Antibody variants against NAD(P)H-quinone oxidoreductase subunit M

The target is NAD(P)H-quinone oxidoreductase subunit M from Acaryochloris marina: MLLKSTTRHIHIYTAEVENNELIPSESVLTLDVDPDNELVWSEDALQRVYAKFDELVETYSGEDLTDYNLRRIGSDLEHYVRSLLQKGIVGYNLSSRVRNFSMGLPQVIASESK

The starting Fv, with its heavy (H:) and light (L:) chains each numbered sequentially, is: VH: QVQLQESGPGLVKPSETLSLTCTVSGFGKDYYGVHWVRQAPGKGLEWLGVIYYRGSTHYNTPFTSRLTISVDTSKNQFSLKLSSVTAADTAVYYCARDDNGFLRHWGQGTLVTVSS VL: EIVLTQSPDFQSVTPKEKVTITCRASQSLIHTFHWYQQKPDQSPKLLIKHADWLASGIPSRFSGSGSGTDFTLTINSLEAEDAATYYCQQDRQPTPTFGQGTKLEIK

All structures and binding outcomes here are computed predictions, not measurements.

Step 1 swaps D to R at position H:99, T to Y at L:32 and W to D at L:53. H:D99 has no steady contact, L:T32 grazes the target's S75 and D76 (target residues carry no prefix), and L:W53 lies against V33, E78 and R82. Compared with the start, the predicted outcome is probably a loss. H:R99 reaches T30, L:Y32 meets R72 and D76, and L:D53 forms a salt bridge with R82. Losing the broad tryptophan surface may contribute, but no swap is isolated.

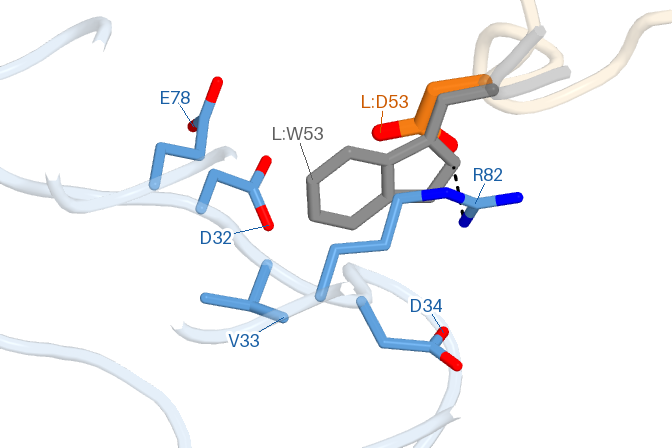
W to D at L:53, with the old side chain gray, the new one orange, and target residues including V33, E78 and R82 blue. Throughout, dashed lines are the polar contacts of just the one model drawn; some don't hold up in repeat predictions, and the text doesn't count them.

Step 2 returns to the start and swaps only T to Y at position L:32, where threonine scarcely reaches S75 and D76. The predicted effect on binding is an improvement, making this the running best. The longer side chain probably fills a gap, resting against R72 and D76 on the target helix and hydrogen bonding to D76.

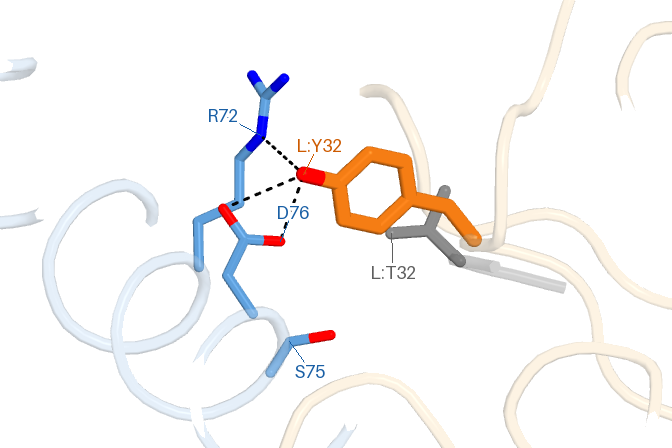
T to Y at L:32, beside R72, S75 and D76.

Step 3 swaps Y to Q at position H:52, where tyrosine touches D67 and hydrogen bonds to R71. The modelled affinity trails that of the running best. Glutamine stays against D67 but loses R71, suggesting that the smaller, flexible side chain cannot span both.

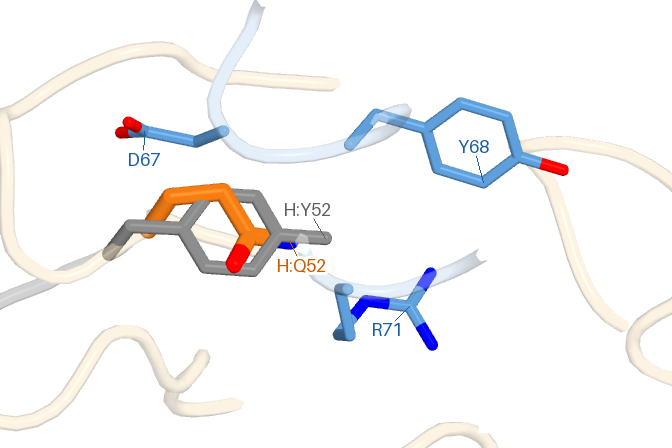
Y to Q at H:52, beside D67, Y68 and R71.

Step 4 swaps S to E at position H:56 and W to D at L:53. The serine hydrogen bonds to D67, while the tryptophan covers V33, E78, R82 and L85. Binding is predicted to be about as strong as in the running best. H:E56 bonds to the backbone of D67 and Y68 but approaches D67's negative charge, and L:D53 pairs with R82. New polar contacts may offset the repulsion and lost packing.

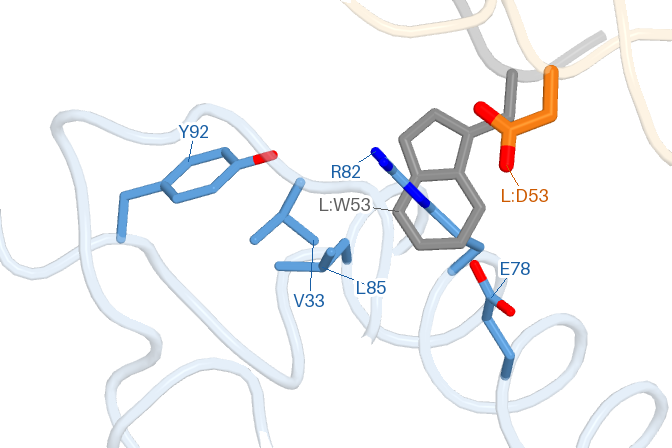
W to D at L:53, beside V33, E78, R82 and L85.

Step 5 swaps Y to I at position H:31, R to N at L:92 and P to D at L:96. H:Y31 contacts S27, D67 and L70, L:R92 bonds to Y68 through its backbone but sits near the like-charged R72, and L:P96 has no lasting contact. These swaps are expected to make a stronger binder, and all are carried forward. H:I31 fits against S27, V28 and L70, L:N92 hydrogen bonds to R72, and L:D96 forms a salt bridge with R71. Better charge matching around these arginines is a plausible reason, though the credit cannot be divided.

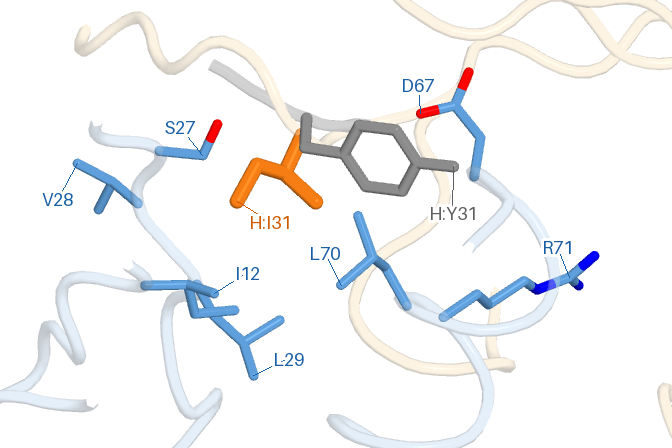
Y to I at H:31, beside S27, V28, D67 and L70.

Step 6 swaps Y to F at position H:52 and Q to S at L:93. The tyrosine rests on D67 and R71, hydrogen bonding to the latter, and the glutamine's backbone bonds to Y68. The pair has little effect on predicted binding. H:F52 keeps the packing without the hydrogen bond, while L:S93 only brushes the target. Read alongside step 3, this suggests that the ring matters more than its hydroxyl.

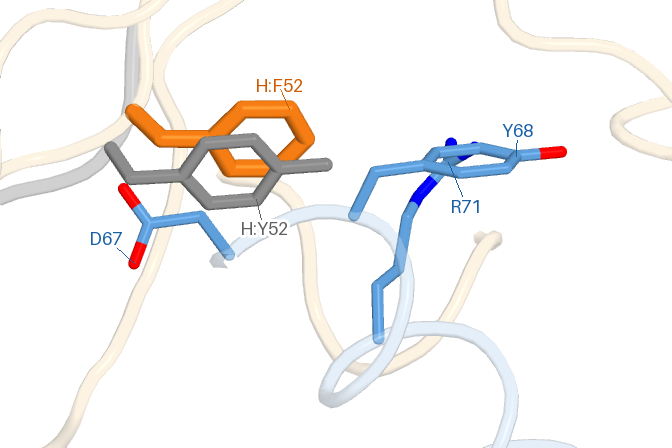
Y to F at H:52, beside D67, Y68 and R71.

Step 7 swaps D to T at position H:30 and N to G at H:100. H:D30 grazes S27 and V28, whereas H:N100 sits against G74 and hydrogen bonds to E78 and the T30 backbone. Against the running best, the computed outcome is a loss. H:T30 remains peripheral and H:G100 hardly meets the target, so the missing asparagine side chain is the likelier cause.

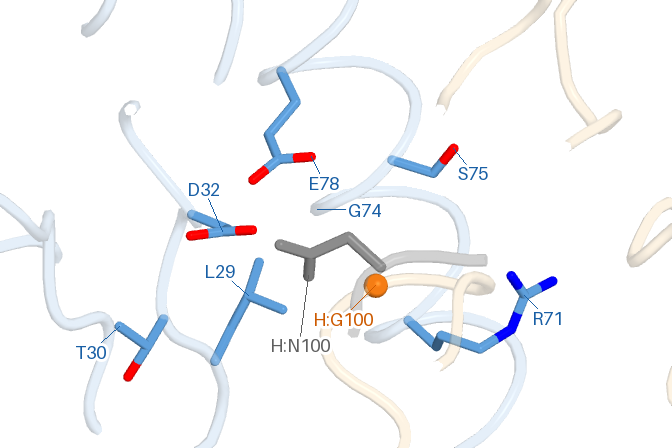
N to G at H:100, beside T30, G74 and E78.

Step 8 swaps K to L at position H:29, S to E at H:56 and Q to S at L:93. H:K29 has no stable partner, H:S56 bonds to D67, and the L:Q93 backbone bonds to Y68. The predicted effect is neutral. H:L29 stays unengaged, the L:S93 backbone bonds to R71, and H:E56 again gains backbone bonds near a like charge. H:D98 loses its salt bridge with R71, so gains and losses may cancel.

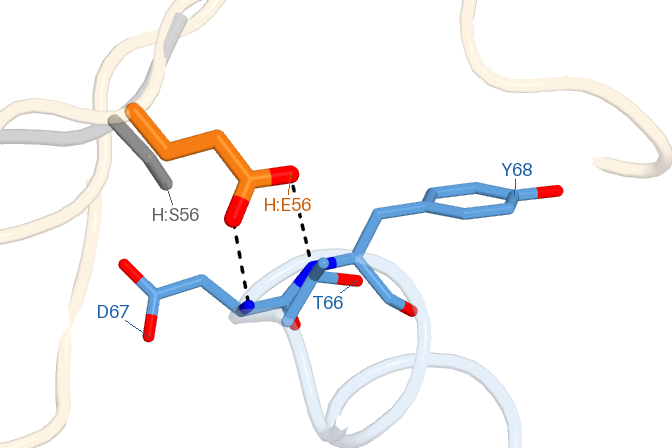
S to E at H:56, beside T66, D67 and Y68.

Step 9 swaps H to Q at position H:35, D to N at H:99 and D to W at L:52. H:H35 skims R71, H:D99 has no steady contact, and L:D52 holds R82 by a salt bridge and a backbone hydrogen bond. The computed affinity falls below that of the running best. Both new heavy-chain residues make only faint contact, and L:W52 merely leans on R82. Losing the charge pair is the most likely cost.

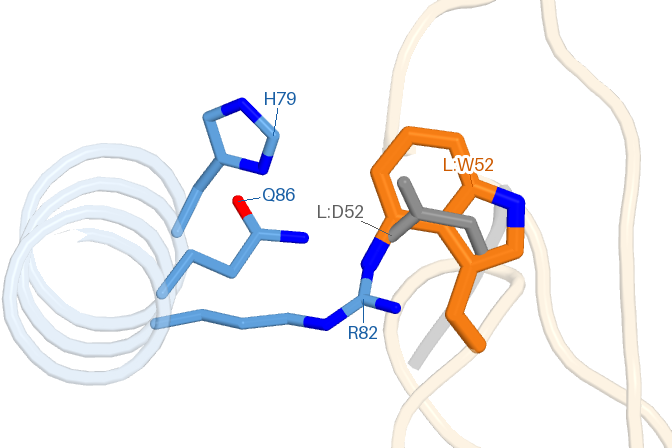
D to W at L:52, beside H79, R82 and Q86.

Step 10 swaps only D to R at position H:99, where aspartate has no regular partner. This variant is modelled to bind about as well as the running best. The arginine reaches T30, but the salt bridge between H:R54 and D67 disappears, perhaps offsetting any benefit.

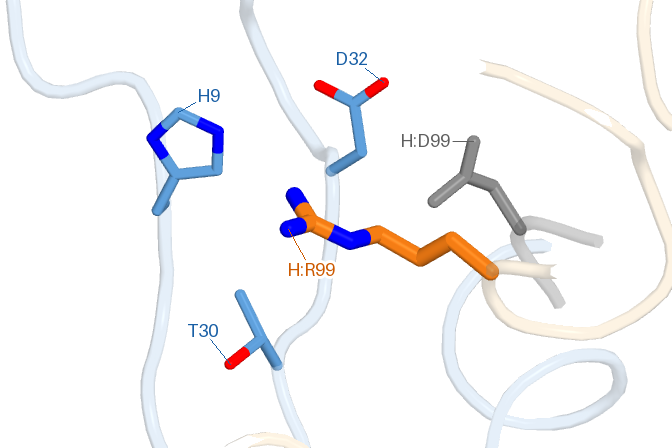
D to R at H:99, beside the target's H9, T30 and D32.

Step 11 swaps N to I at position H:100, G to Y at H:101 and W to E at L:53. H:N100 engages T30, G74 and E78, the H:G101 backbone bonds to R71, and L:W53 covers E78, R82 and L85. The swaps are expected to leave a far weaker binder. The complex cannot be placed reliably, so no contacts explain the result. Crowding in CDR-H3 is one possibility.

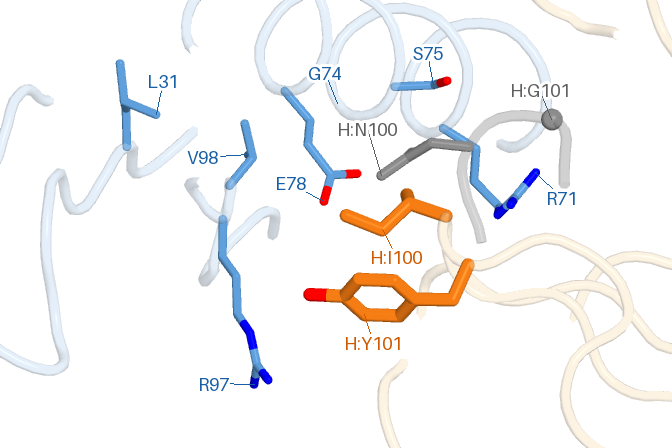
N to I at H:100 and G to Y at H:101, with R71, G74, S75 and E78.

Step 12 swaps N to T at position H:100 and Y to R at L:32. The asparagine contacts T30, G74 and E78, and the tyrosine spans R72, S75 and D76. Together they leave predicted binding essentially unchanged. H:T100 preserves the hydrogen bond to E78, suggesting that another small polar residue can serve. L:R32 forms a salt bridge with D76, possibly offset by repulsion from R72.

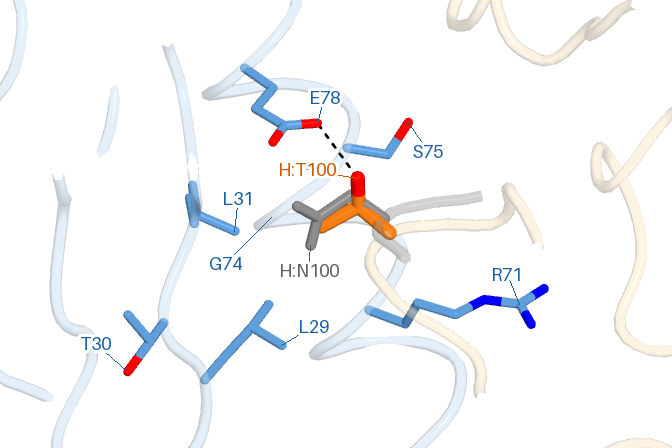
N to T at H:100, beside G74, S75 and E78.

Step 13 swaps F to Y at position H:102 and W to F at L:53. Both old rings touch E78, and the tryptophan extends to R82 and L85. Relative to the running best, the predicted outcome is a wash. H:Y102 adds a hydrogen bond to E78 while L:F53 retains only R82, which may be an even trade.

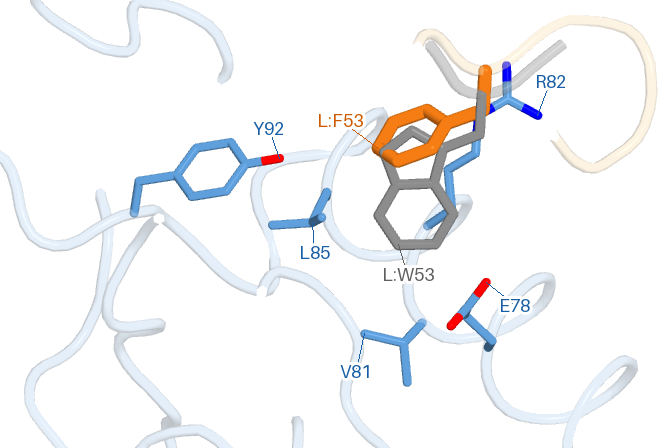
W to F at L:53, beside E78, R82 and L85.

Step 14 swaps R to S at position H:54 and F to Y at H:102. The arginine forms a salt bridge with D67, and the phenylalanine rests against E78. The modelled effect on binding is a slight reduction. H:Y102 again bonds to E78, but H:S54 offers D67 only a hydrogen bond, and L:D52 loses its salt bridge with R82. The lost charge pairs may outweigh the added hydroxyl.

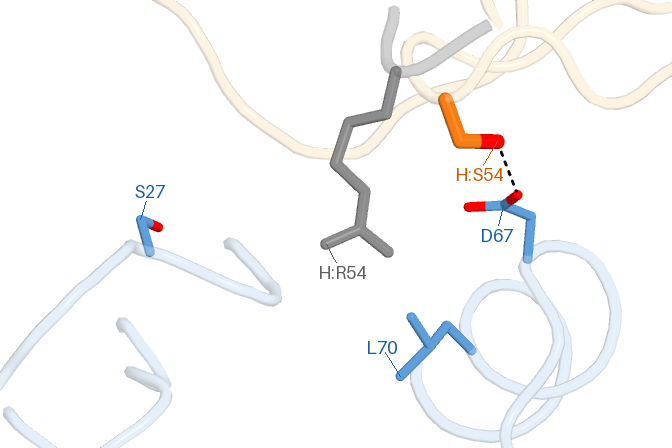
R to S at H:54, with S27, D67 and L70.

Step 15 swaps G to K at position H:101, whose backbone bonds to R71. The predicted affinity trails that of the running best. Lysine bonds to Y68 and presses against R71, R72 and S75, while H:Y52 and H:D98 lose contacts with R71, and H:N100 its packing against E78. A long, positive side chain among arginines probably disturbs its neighbours.

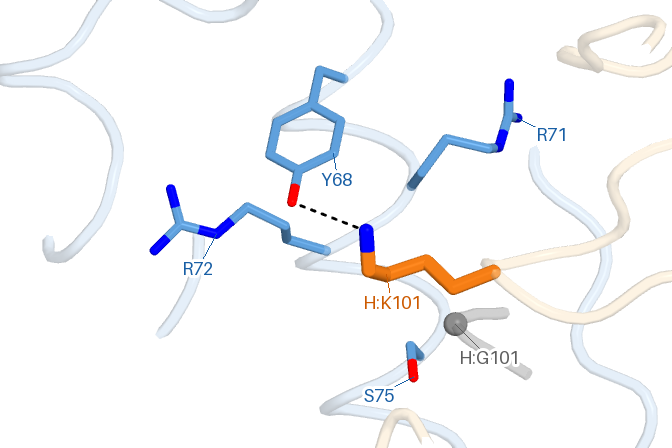
G to K at H:101, beside Y68, R71, R72 and S75.

Step 16 swaps F to Y at position H:102 and Q to S at L:93. H:F102 touches E78, and the L:Q93 backbone bonds to Y68. Binding is predicted to be stronger than in the running best, and both swaps are kept. H:Y102 hydrogen bonds to E78, L:S93 retains the Y68 bond, and the binder shifts, pairing H:R104 with D36. The hydroxyl and the shift may both help, but neither swap is tested alone, and neither brings a gain in its earlier combinations.

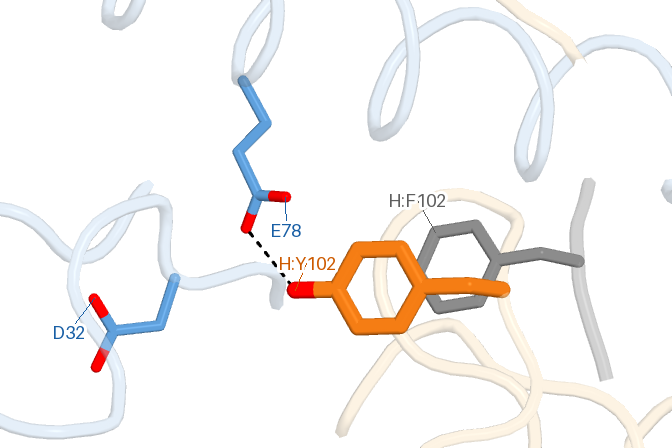
F to Y at H:102, beside D32 and E78.

The best design overall combines steps 2, 5 and 16 and is predicted to bind far better than the start: VH: QVQLQESGPGLVKPSETLSLTCTVSGFGKDIYGVHWVRQAPGKGLEWLGVIYYRGSTHYNTPFTSRLTISVDTSKNQFSLKLSSVTAADTAVYYCARDDNGYLRHWGQGTLVTVSS VL: EIVLTQSPDFQSVTPKEKVTITCRASQSLIHYFHWYQQKPDQSPKLLIKHADWLASGIPSRFSGSGSGTDFTLTINSLEAEDAATYYCQQDNSPTDTFGQGTKLEIK

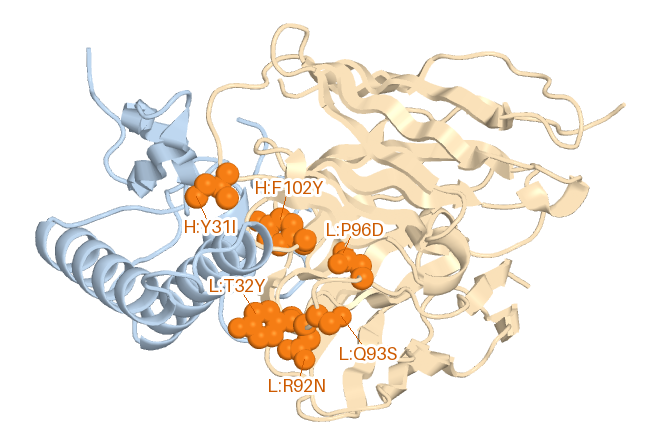
The final complex, with the target pale blue, the binder pale orange and the side chains that differ from the start as orange spheres.

The predictions favor a binder that matches the charges along the helix from D67 to R82. Acidic H:D98, L:D91 and L:D96 surround R71, and L:D52 pairs with R82. Basic H:R54 and L:K49 meet D67 and E78, while neutral L:N92 sits beside R72. Tyrosines at L:32 and H:102 both pack and hydrogen bond at D76 and E78 respectively, with the cleanest evidence at L:32.

They also favor an aromatic ring at H:52, a small polar side chain at H:100 and glycine at H:101. H:I31 and L:W53 provide packing on either side, although some variants lacking the tryptophan hold level. On the same evidence, avoid bulk at H:101, removing the polar group at H:100, and giving up the charges at L:52 or H:54. Added contacts at H:56 and H:99 bring no evident predicted benefit.